# Shaping an antibody against a DksA/TraR zinc finger protein

How does an antibody grip a surface that mixes exposed backbone with closely spaced opposite charges? That was the problem posed by a DksA/TraR C4-type zinc finger domain-containing protein from Pseudomonadota. The site combined a glycine-bearing loop with a helical face where glutamates sat beside arginines. All the structures and binding effects here were computed, and none was measured.

The target sequence: MSSFTINRVPGGDYMNPAQKEFFEGVLRARLGEVADSARAAKEALAGLGIAADALDQGLIEEERNTLYRTLERLNAQSAEITRAIQAIKDDEYGWCEDTGEEIGLERLIAQPTAKLSAVAQARMESAAAHYNR

The starting antibody Fv: VH: DVQLQESGPSLVKPSQTLSLTCSVTGDSITSDAWSWIRKFPGNRLEYMGYVDGRGSVDYNPSLKSRISITRDTSKNQYYLDLNSVTTEDTATYYCANYPLSYWGQGTLVTVSA VL: DIVLTQSPATLSVTPGNSVSLSCRASQSINNLLHWYQQKSHESPRLLIKFADVRMSGIPSRFSGSGSGTDFTLSINSVETEDFGMYFCQQYDDIIYTFGGGTKLEIK

Modelled complex:
């Protein structure tokens, strides 16, 4: 994704149509990568099914469980990206869900699915640490 | 509704500068980024460049020595200047929004002696 | 310097039949490809963005598929209003590039 850097973001008002299109491109490209990884993991699972009668059933089951955990992580990533794309459509992308302030272009380049500003994220993490005592 | 309309001369002589205006209605040109595209005889499309909401530009490298895109926010217009034209610059020229989801009607410019 | 190659250059079809139009990129562009329709004396119209996302108001008979280097625009049950030029466009590079187009014409 070399074309998706901070210096390539069109200028102007925060989250103008050009910036929204830029970030939809970032999210759609990432979604494609996640989909490719999920397909590869499903193919690896199918290969283990064929070799199920191998001499070491325990090693096969450990590898199967690793692939299932990989698929679970990829599915969670896909859902997160899909929600961000929907937020662009809903005109909510790029604004902190807690405070309504700008998340910021640099933060969104680094973490395109961010829902909170860095400050709001830090407050939430600090509050959660205290509450779980 | 945002609408875009190209205007300018339909005939330009070789070595002159081709100058076009895009008039935008229904939105402020400072609210978005705006593009120029051209279609050659034979149906080949070429993206020429854009101007963003702050007035910064990005140009097709094949044109960068000859192209200038500018704007006048008080008139809600942006402009294309293409220097040192040849007959190979004969094309229909379009203005459009940055993601190319809506386009002007296009204007044919012929470069001929 | 991403080159998009569209094939065929011309596709003749009887209304009611289905067609597929091909776009091939010279290097992987992930899913960062748009499809446009341009009828005679009209401006281009965006049909599909990001390889498979149909724009609002585009009939469901249009669909896109593919990723990486090979992309397809499919039109199920072509209608008389569908005849015209079809272009693919990439935006994974600094400046967009377009394919050479496929002319869809009545057989």
């Amino acid at each position: 994704m070399s074309s998706f850097t901070i210096n390539r973001v069109p200028g102007g008002d925060y989250m103008n149509p050009a910036q929204k299109e830029f970030f939809e491109g970032v999210l759609r490209a990432r979604l494609g990568e996640v989909a490719d990884s999920a397909r590869a993991a499903k193919e690896a699972l199918a290969g283990l099914g064929i070799a199920a009668d191998a001499l070491d059933q325990g090693l096969i089951e450990e590898e199967r469980n690793t692939l299932y955990r990989t698929l679970e992580r990829l599915n969670a990533q896909s859902a997160e990206i899909t929600r961000a794309i929907q937020a662009i459509k809903d005109d909510e992308y790029g604004w902190c869900e807690d405070t309504g302030e700008e998340i910021g272009l640099e933060r969104l380049i680094a973490q395109p699915t961010a829902k909170l500003s860095a400050v709001a994220q830090a407050r939430m993490e600090s509050a959660a640490a205290h509450y779980n005592r | 509704d945002v609408q875009l309309q190209e205007s300018g001369p339909s005939l330009v002589k070789p070595s002159q500068t081709l100058s076009l205006t895009c008039s935008v209605t229904g939105d402020s040109i400072t609210s978005d980024a705006w593009s120029w595209i051209r279609k050659f005889p034979g149906n080949r499309l070429e993206y020429m460049g854009y101007v963003d909401g702050r007035g910064s530009v990005d140009y097709n490298p094949s044109l960068k020595s000859r192209i200038s895109i500018t704007r006048d926010t008080s008139k809600n217009q942006y402009y294309l200047d293409l220097n040192s034209v040849t007959t190979e610059d004969t094309a229909t020229y379009y203005c459009a929004n940055y993601p190319l989801s809506y386009w002007g009607q296009g204007t044919l410019v012929t470069v001929s002696a | 310097d991403i080159v998009l190659t569209q094939s065929p250059a011309t596709l003749s079809v009887t209304p009611g039949n289905s067609v597929s139009l091909s776009c091939r990129a010279s290097q992987s562009i992930n899913n960062l490809l748009h499809w446009y329709q341009q009828k005679s004396h009209e401006s281009p119209r965006l049909l599909i963005k990001f390889a498979d996302v149909r724009m609002s108001g585009i009939p469901s008979r249009f669909s896109g598929s593919g990723s990486g280097t090979d992309f397809t625009l499919s039109i199920n049950s072509v209608e008389t209003e569908d005849f015209g030029m079809y272009f693919c466009q990439q935006y994974d590079d600094i400046i967009y590039t377009f394919g050479g187009g496929t002319k869809l014409e009545i057989k």

Numbering runs sequentially along each chain. Antibody residues carry VH or VL, and all others belong to the target. Each variant was built on, and compared with, the best design so far.

## The glycine loop and the charged helix

We began with VH D52G, G53P and Y98F plus VL F50N. Their predicted effect on affinity was strongly detrimental. VH Asp52 and Gly53 had hydrogen-bonded to the backbone of Gly11, VH Tyr98 had rested on Pro10 and Ala18, and VL Phe50 had covered the helix from Glu21 to Arg28. The variant gave no dependable binding model, perhaps because both surfaces were disturbed together.

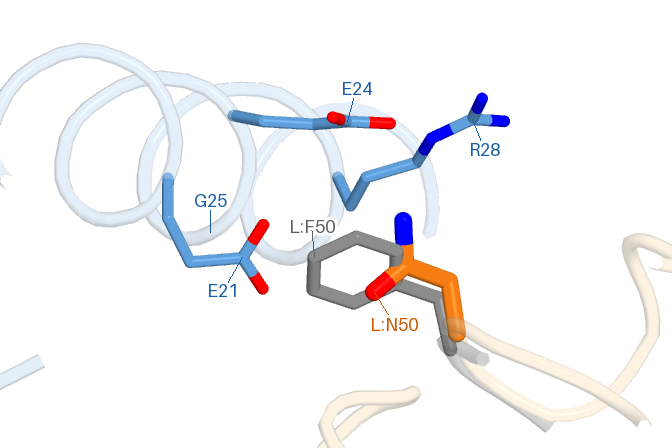
VL F50N overlaid on the earlier pose near Glu21, Glu24, Gly25 and Arg28, with the old side chain gray, the new one orange and target residues blue. In every panel, a dashed line is a polar contact in that particular model; the text goes by what most predictions agree on, which may be fewer bonds.

Within the binder, VH S101K with VL N30Y and Y91S left predicted affinity about the same. VL Tyr30 lay against Ala29 and Glu33, while the hydrogen bond to Ala29's backbone passed from VL Asn30 to VL Asn31. Neither VH Lys101 nor VL Ser91 held a steady contact, and the starting design stayed.

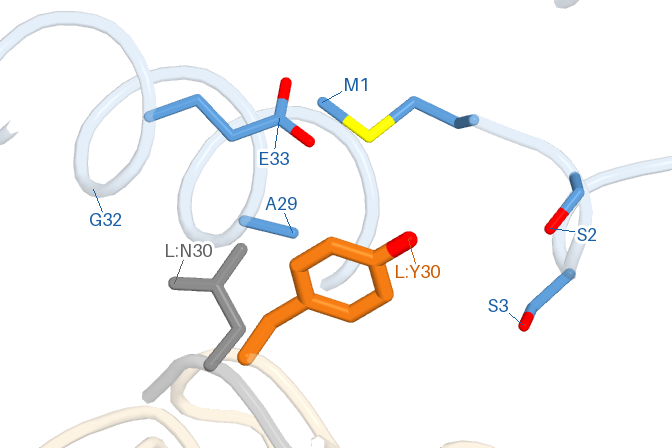
VL N30Y with Ala29, Gly32, Glu33 and the target's N-terminal residues.

Incorporating VH P99Q with VL V53E and I94E was predicted to boost affinity. VL Val53 had merely leaned on Arg28, whereas glutamate formed salt bridges with Arg28 and Lys89, plausibly outweighing its closeness to Glu24. VH Gln99 turned packing against Glu21 into a hydrogen bond, and VL Glu94 made a backbone hydrogen bond to Arg8. No edit could be credited alone, and all three were carried forward.

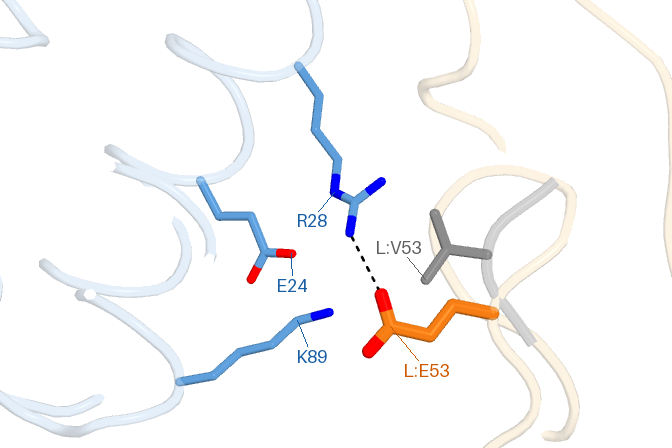
VL V53E among Glu24, Arg28 and Lys89.

## Around Pro10 and Gly11

Next came VH D52E and Y98L with VL Y91N and E94G, and predicted binding went sharply down. VH Tyr98 had spanned Pro10, Ala18 and Glu21, and VL Tyr91 had by now settled against Glu21 and Gly25. Smaller side chains may have left gaps there, but no reliable pose emerged to confirm it.

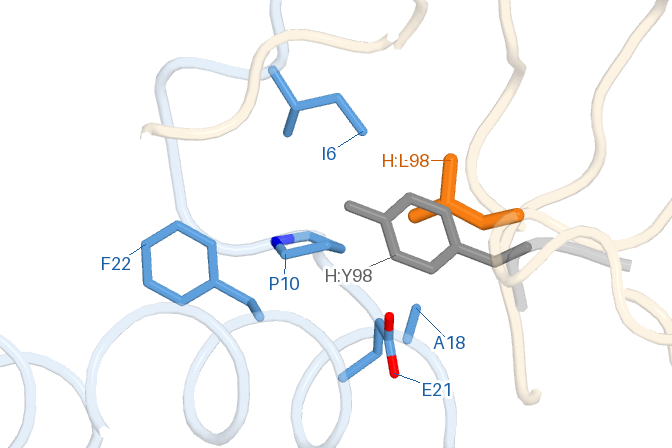
VH Y98L near Pro10, Ala18, Glu21 and Phe22.

For VH Y50L and R54F with VL E94D, the expected effect was strongly detrimental. VH Tyr50 had packed against Pro10, VH Arg54 had followed Gly11 and Gly12, and VL Glu94 had bonded to Arg8. Aromatic rings pair well with proline, so losing that ring may have mattered, though the new complex was too uncertain to say.

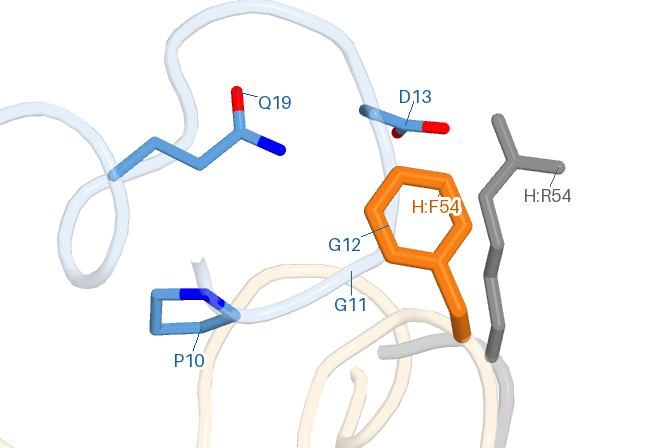
VH R54F overlaid on the earlier pose beside Pro10, Gly11, Gly12 and Asp13.

The combination of VH Y50F and R54S with VL F50V greatly decreased predicted affinity. The pose shifted: VH Phe50 met Ile6 instead of Pro10, VH Ser54 kept only Gly11, and VL Val50 kept Arg28 but lost Glu24. The salt bridge from VL Lys49 to Glu21 also disappeared. Keeping a ring at VH 50 was not enough in this company.

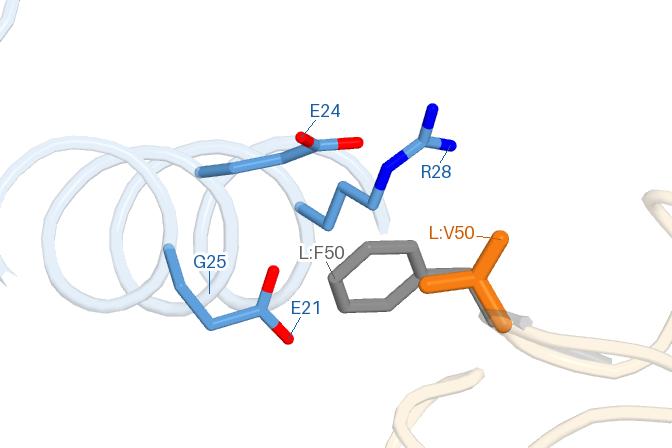
VL F50V facing Glu21, Glu24, Gly25 and Arg28.

Incorporating VH G53A with VL N31D and D93N was expected to reduce affinity severely. VL Asn31 had only grazed Arg28, and VL Asp93 had brushed Met1 and Ser3. VH Gly53, however, had paired backbone to backbone with Gly11, where even a methyl group might intrude. Without a trustworthy pose, that remained a guess.

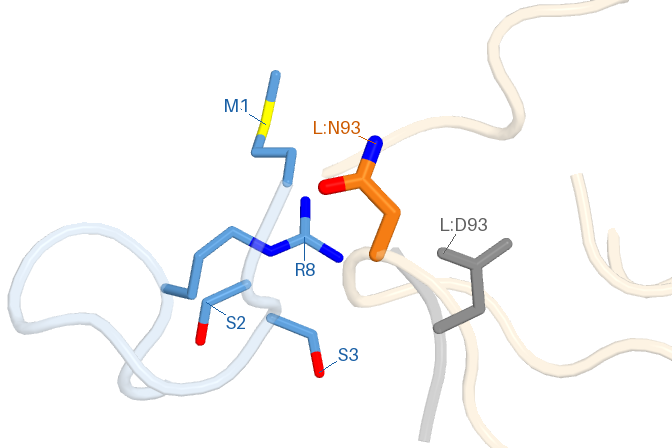
VL D93N overlaid on the earlier pose near Met1, Ser2, Ser3 and Arg8.

## The charges at Arg8 and Arg28

With VH S31D and Y50R plus VL L32M, predicted binding went down. VH Ser31 had scarcely touched the target, but aspartate there approached Asp13. VH Arg50 gave up Pro10 and sat near Arg8, so both edits brought like charges together, a likely cost. VL Met32 meanwhile traded Phe4 and Gly25 for Arg28 and Ala29.

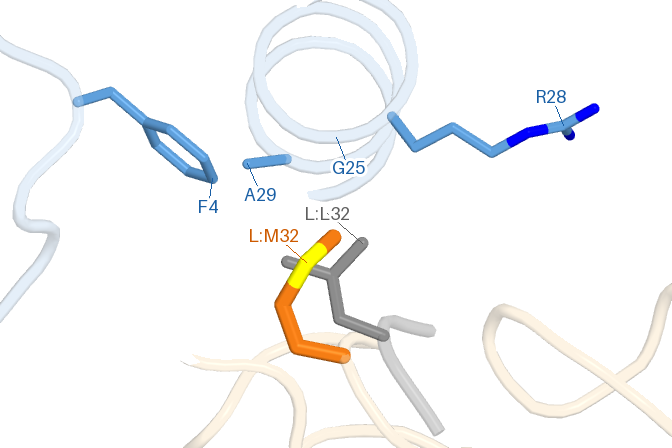
VL L32M with Phe4, Gly25, Arg28 and Ala29.

The modelled effect of VH S31D, D52N and D58G with VL L32I was strongly detrimental. Glycine removed the carboxylate through which VH Asp58 had paired with Arg8, while the other edits altered residues facing Pro17, Gly11 and Phe4. Losing the salt bridge was a plausible cause, but no convincing complex was found.

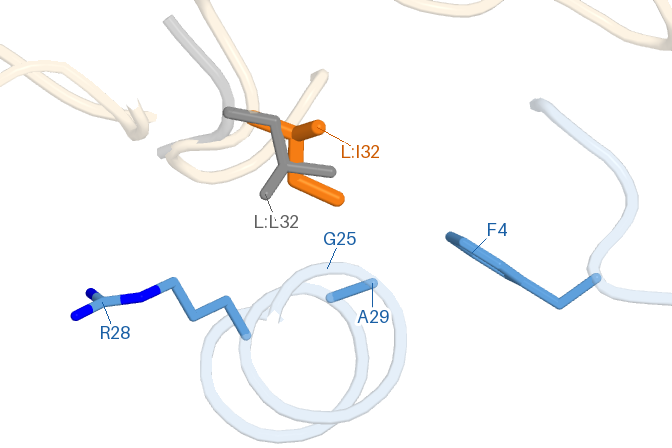
VL L32I near Phe4, Gly25, Arg28 and Ala29.

Together, VH S31I and Q99K with VL F50K greatly decreased predicted affinity. VH Ser31 had been peripheral, VH Gln99 had bonded to Glu21, and VL Phe50 had lain across Glu24 and Arg28. Lysines might seem suited to those glutamates, but VL Lys50 would also have neighboured Arg28. The pose was unresolved, leaving the cause open.

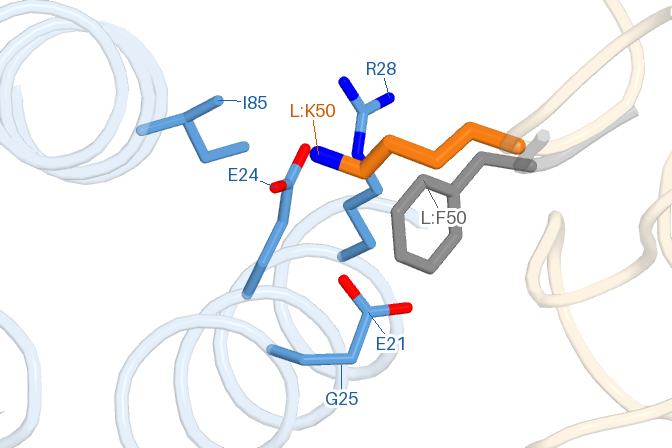
VL F50K overlaid on the earlier pose near Glu21, Glu24, Gly25 and Arg28.

## Along the helix and out to the N-terminus

Incorporating VH S56G with VL N30H and N31T was predicted to boost affinity. VL His30 reached Ala29, Gly32 and Glu33, where asparagine had covered only Ala29. VL Thr31 still only skimmed Arg28, VH Gly56 made no steady contact, and VH Gln99 moved its hydrogen bond from Glu21 to Pro17's backbone. Broader helix coverage may have helped, and this became the best design so far.

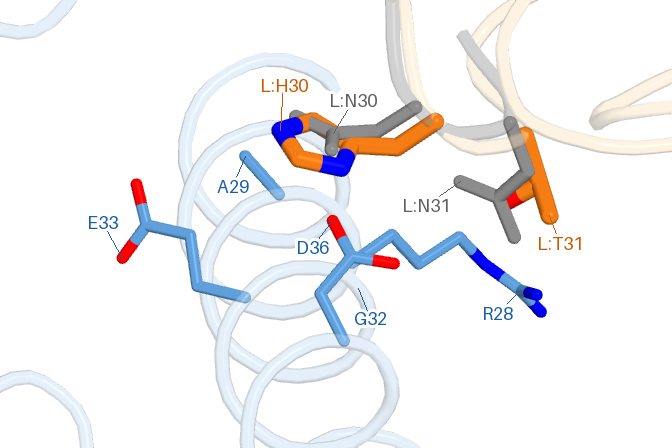
VL N30H and N31T beside Arg28, Ala29, Gly32 and Glu33.

With VH D32L and Y50S plus VL E53P and Y91N, expected binding went down. VH Leu32 kept Pro17 but lost the hydrogen bond to Ala18's backbone, and VH Ser50 let go of Arg8 and Pro10. VL Pro53 could not sustain the salt bridges, and VL Asn91 hardly reached Glu21. Any of these losses could have contributed.

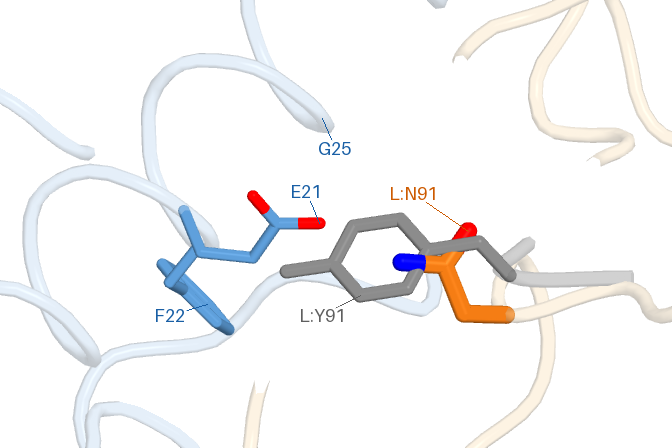
VL Y91N near Glu21, Phe22 and Gly25.

For VH D52S, Y98F and Q99E with VL E94G, the predicted effect was detrimental. VH Phe98 preserved the tyrosine's packing, and VL Gly94 kept the backbone bond to Arg8. But VH Ser52 lost Pro10 and the hydrogen bond to Gly11, while VH Glu99 lost its bond to Pro17 and put an acid against Glu21. Those two edits seemed the likelier causes.

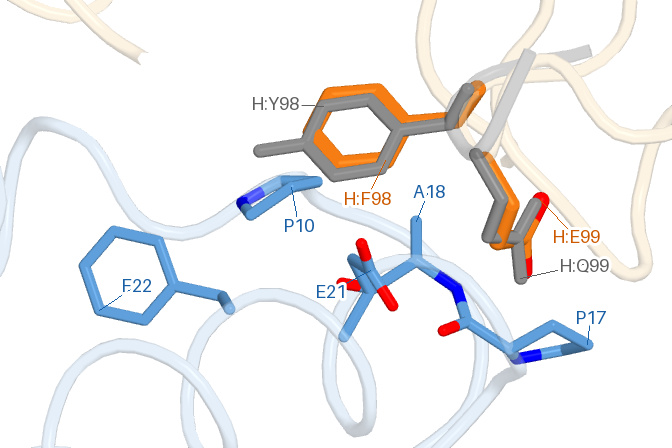
VH Y98F and Q99E with Pro10, Pro17, Ala18 and Glu21.

The set of VH D58K with VL L32F, E53W and D92H greatly decreased computed affinity. VL Phe32 added contact with Ala29, and VL His92 switched its backbone bond from Ser3 to Arg8. VH Lys58, though, bonded to Asn7's backbone instead of pairing with Arg8, and VL Trp53 merely rested on Lys89. The lost salt bridges probably outweighed any added packing.

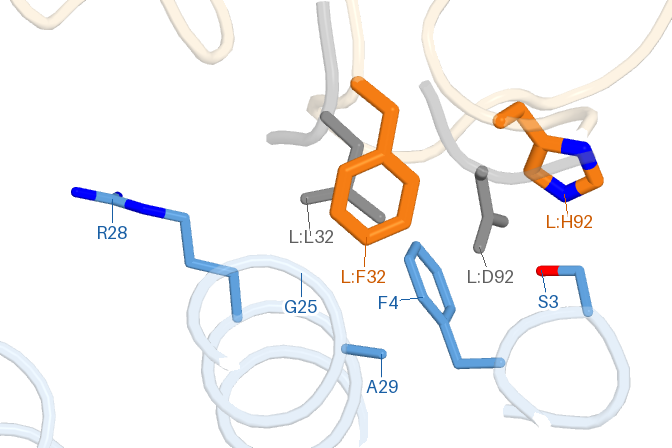
VL L32F and D92H with Ser3, Phe4, Gly25, Arg28 and Ala29.

Incorporating VL T31L, L32N, D92V and I95P was predicted to boost affinity. VL Leu31 packed against the target's Leu31 and Gly32, which threonine had not reached. VL Asn32 gave up Phe4 but hydrogen-bonded to the backbone of Gly25 and Ala29, small residues that leave the helix accessible. VL Val92 kept a backbone bond to Ser3, and VL Pro95 lost a faint touch on Arg8. The helix contacts seemed the likeliest gain, and all four edits were kept.

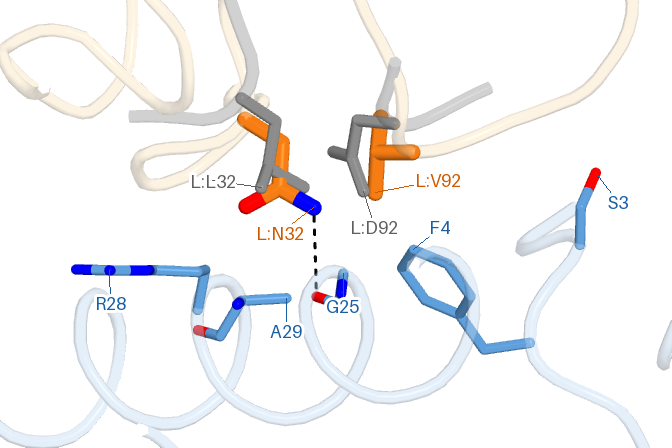
VL L32N and D92V with Ser3, Phe4, Gly25, Arg28 and Ala29.

## The whole interface

That variant was the best overall, with a confidently modelled interface and predicted binding far better than at the start. It carried VH S56G and P99Q with VL N30H, N31L, L32N, V53E, D92V, I94E and I95P.

Its sequence: VH: DVQLQESGPSLVKPSQTLSLTCSVTGDSITSDAWSWIRKFPGNRLEYMGYVDGRGGVDYNPSLKSRISITRDTSKNQYYLDLNSVTTEDTATYYCANYQLSYWGQGTLVTVSA VL: DIVLTQSPATLSVTPGNSVSLSCRASQSIHLNLHWYQQKSHESPRLLIKFADERMSGIPSRFSGSGSGTDFTLSINSVETEDFGMYFCQQYVDEPYTFGGGTKLEIK

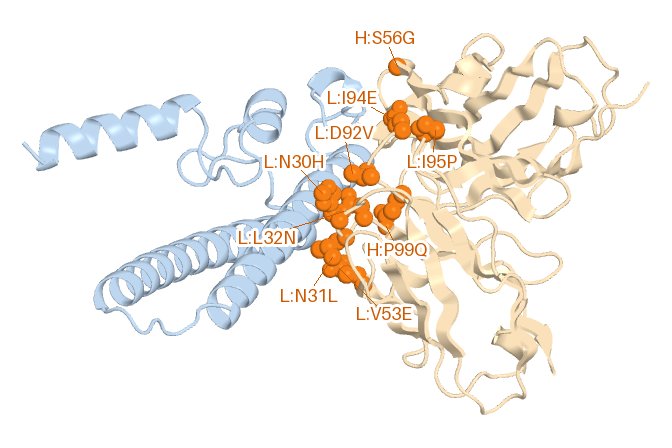
The final complex, with the target pale blue, the antibody pale orange and side chains that differ from the start as orange spheres.

So what did this target want? Because edits came in groups, each preference is an inference. Around Pro10 and Gly11, the predictions favored keeping VH Tyr50, Asp52, Gly53 and Arg54, with an aromatic ring at VH 98 and VH Asp32 bonding to Ala18. They favored acids facing the basic residues: VH Asp58 and VL Glu94 at Arg8, and VL Glu53 at Arg28 and Lys89.

Along the helix, they favored rings at VL 30, 50 and 91, a hydrophobic leucine at VL 31 and a backbone-binding asparagine at VL 32. VL Lys49 paired with Glu21 and Glu24, beside a neutral, polar VH Gln99, while VL 92 to 94 held Ser3. The changes to avoid, by these predictions, were shrinking the rings at VH 50, VH 98 or VL 50, dropping the acids that paired with arginine, and adding like charges beside Arg8 or Asp13.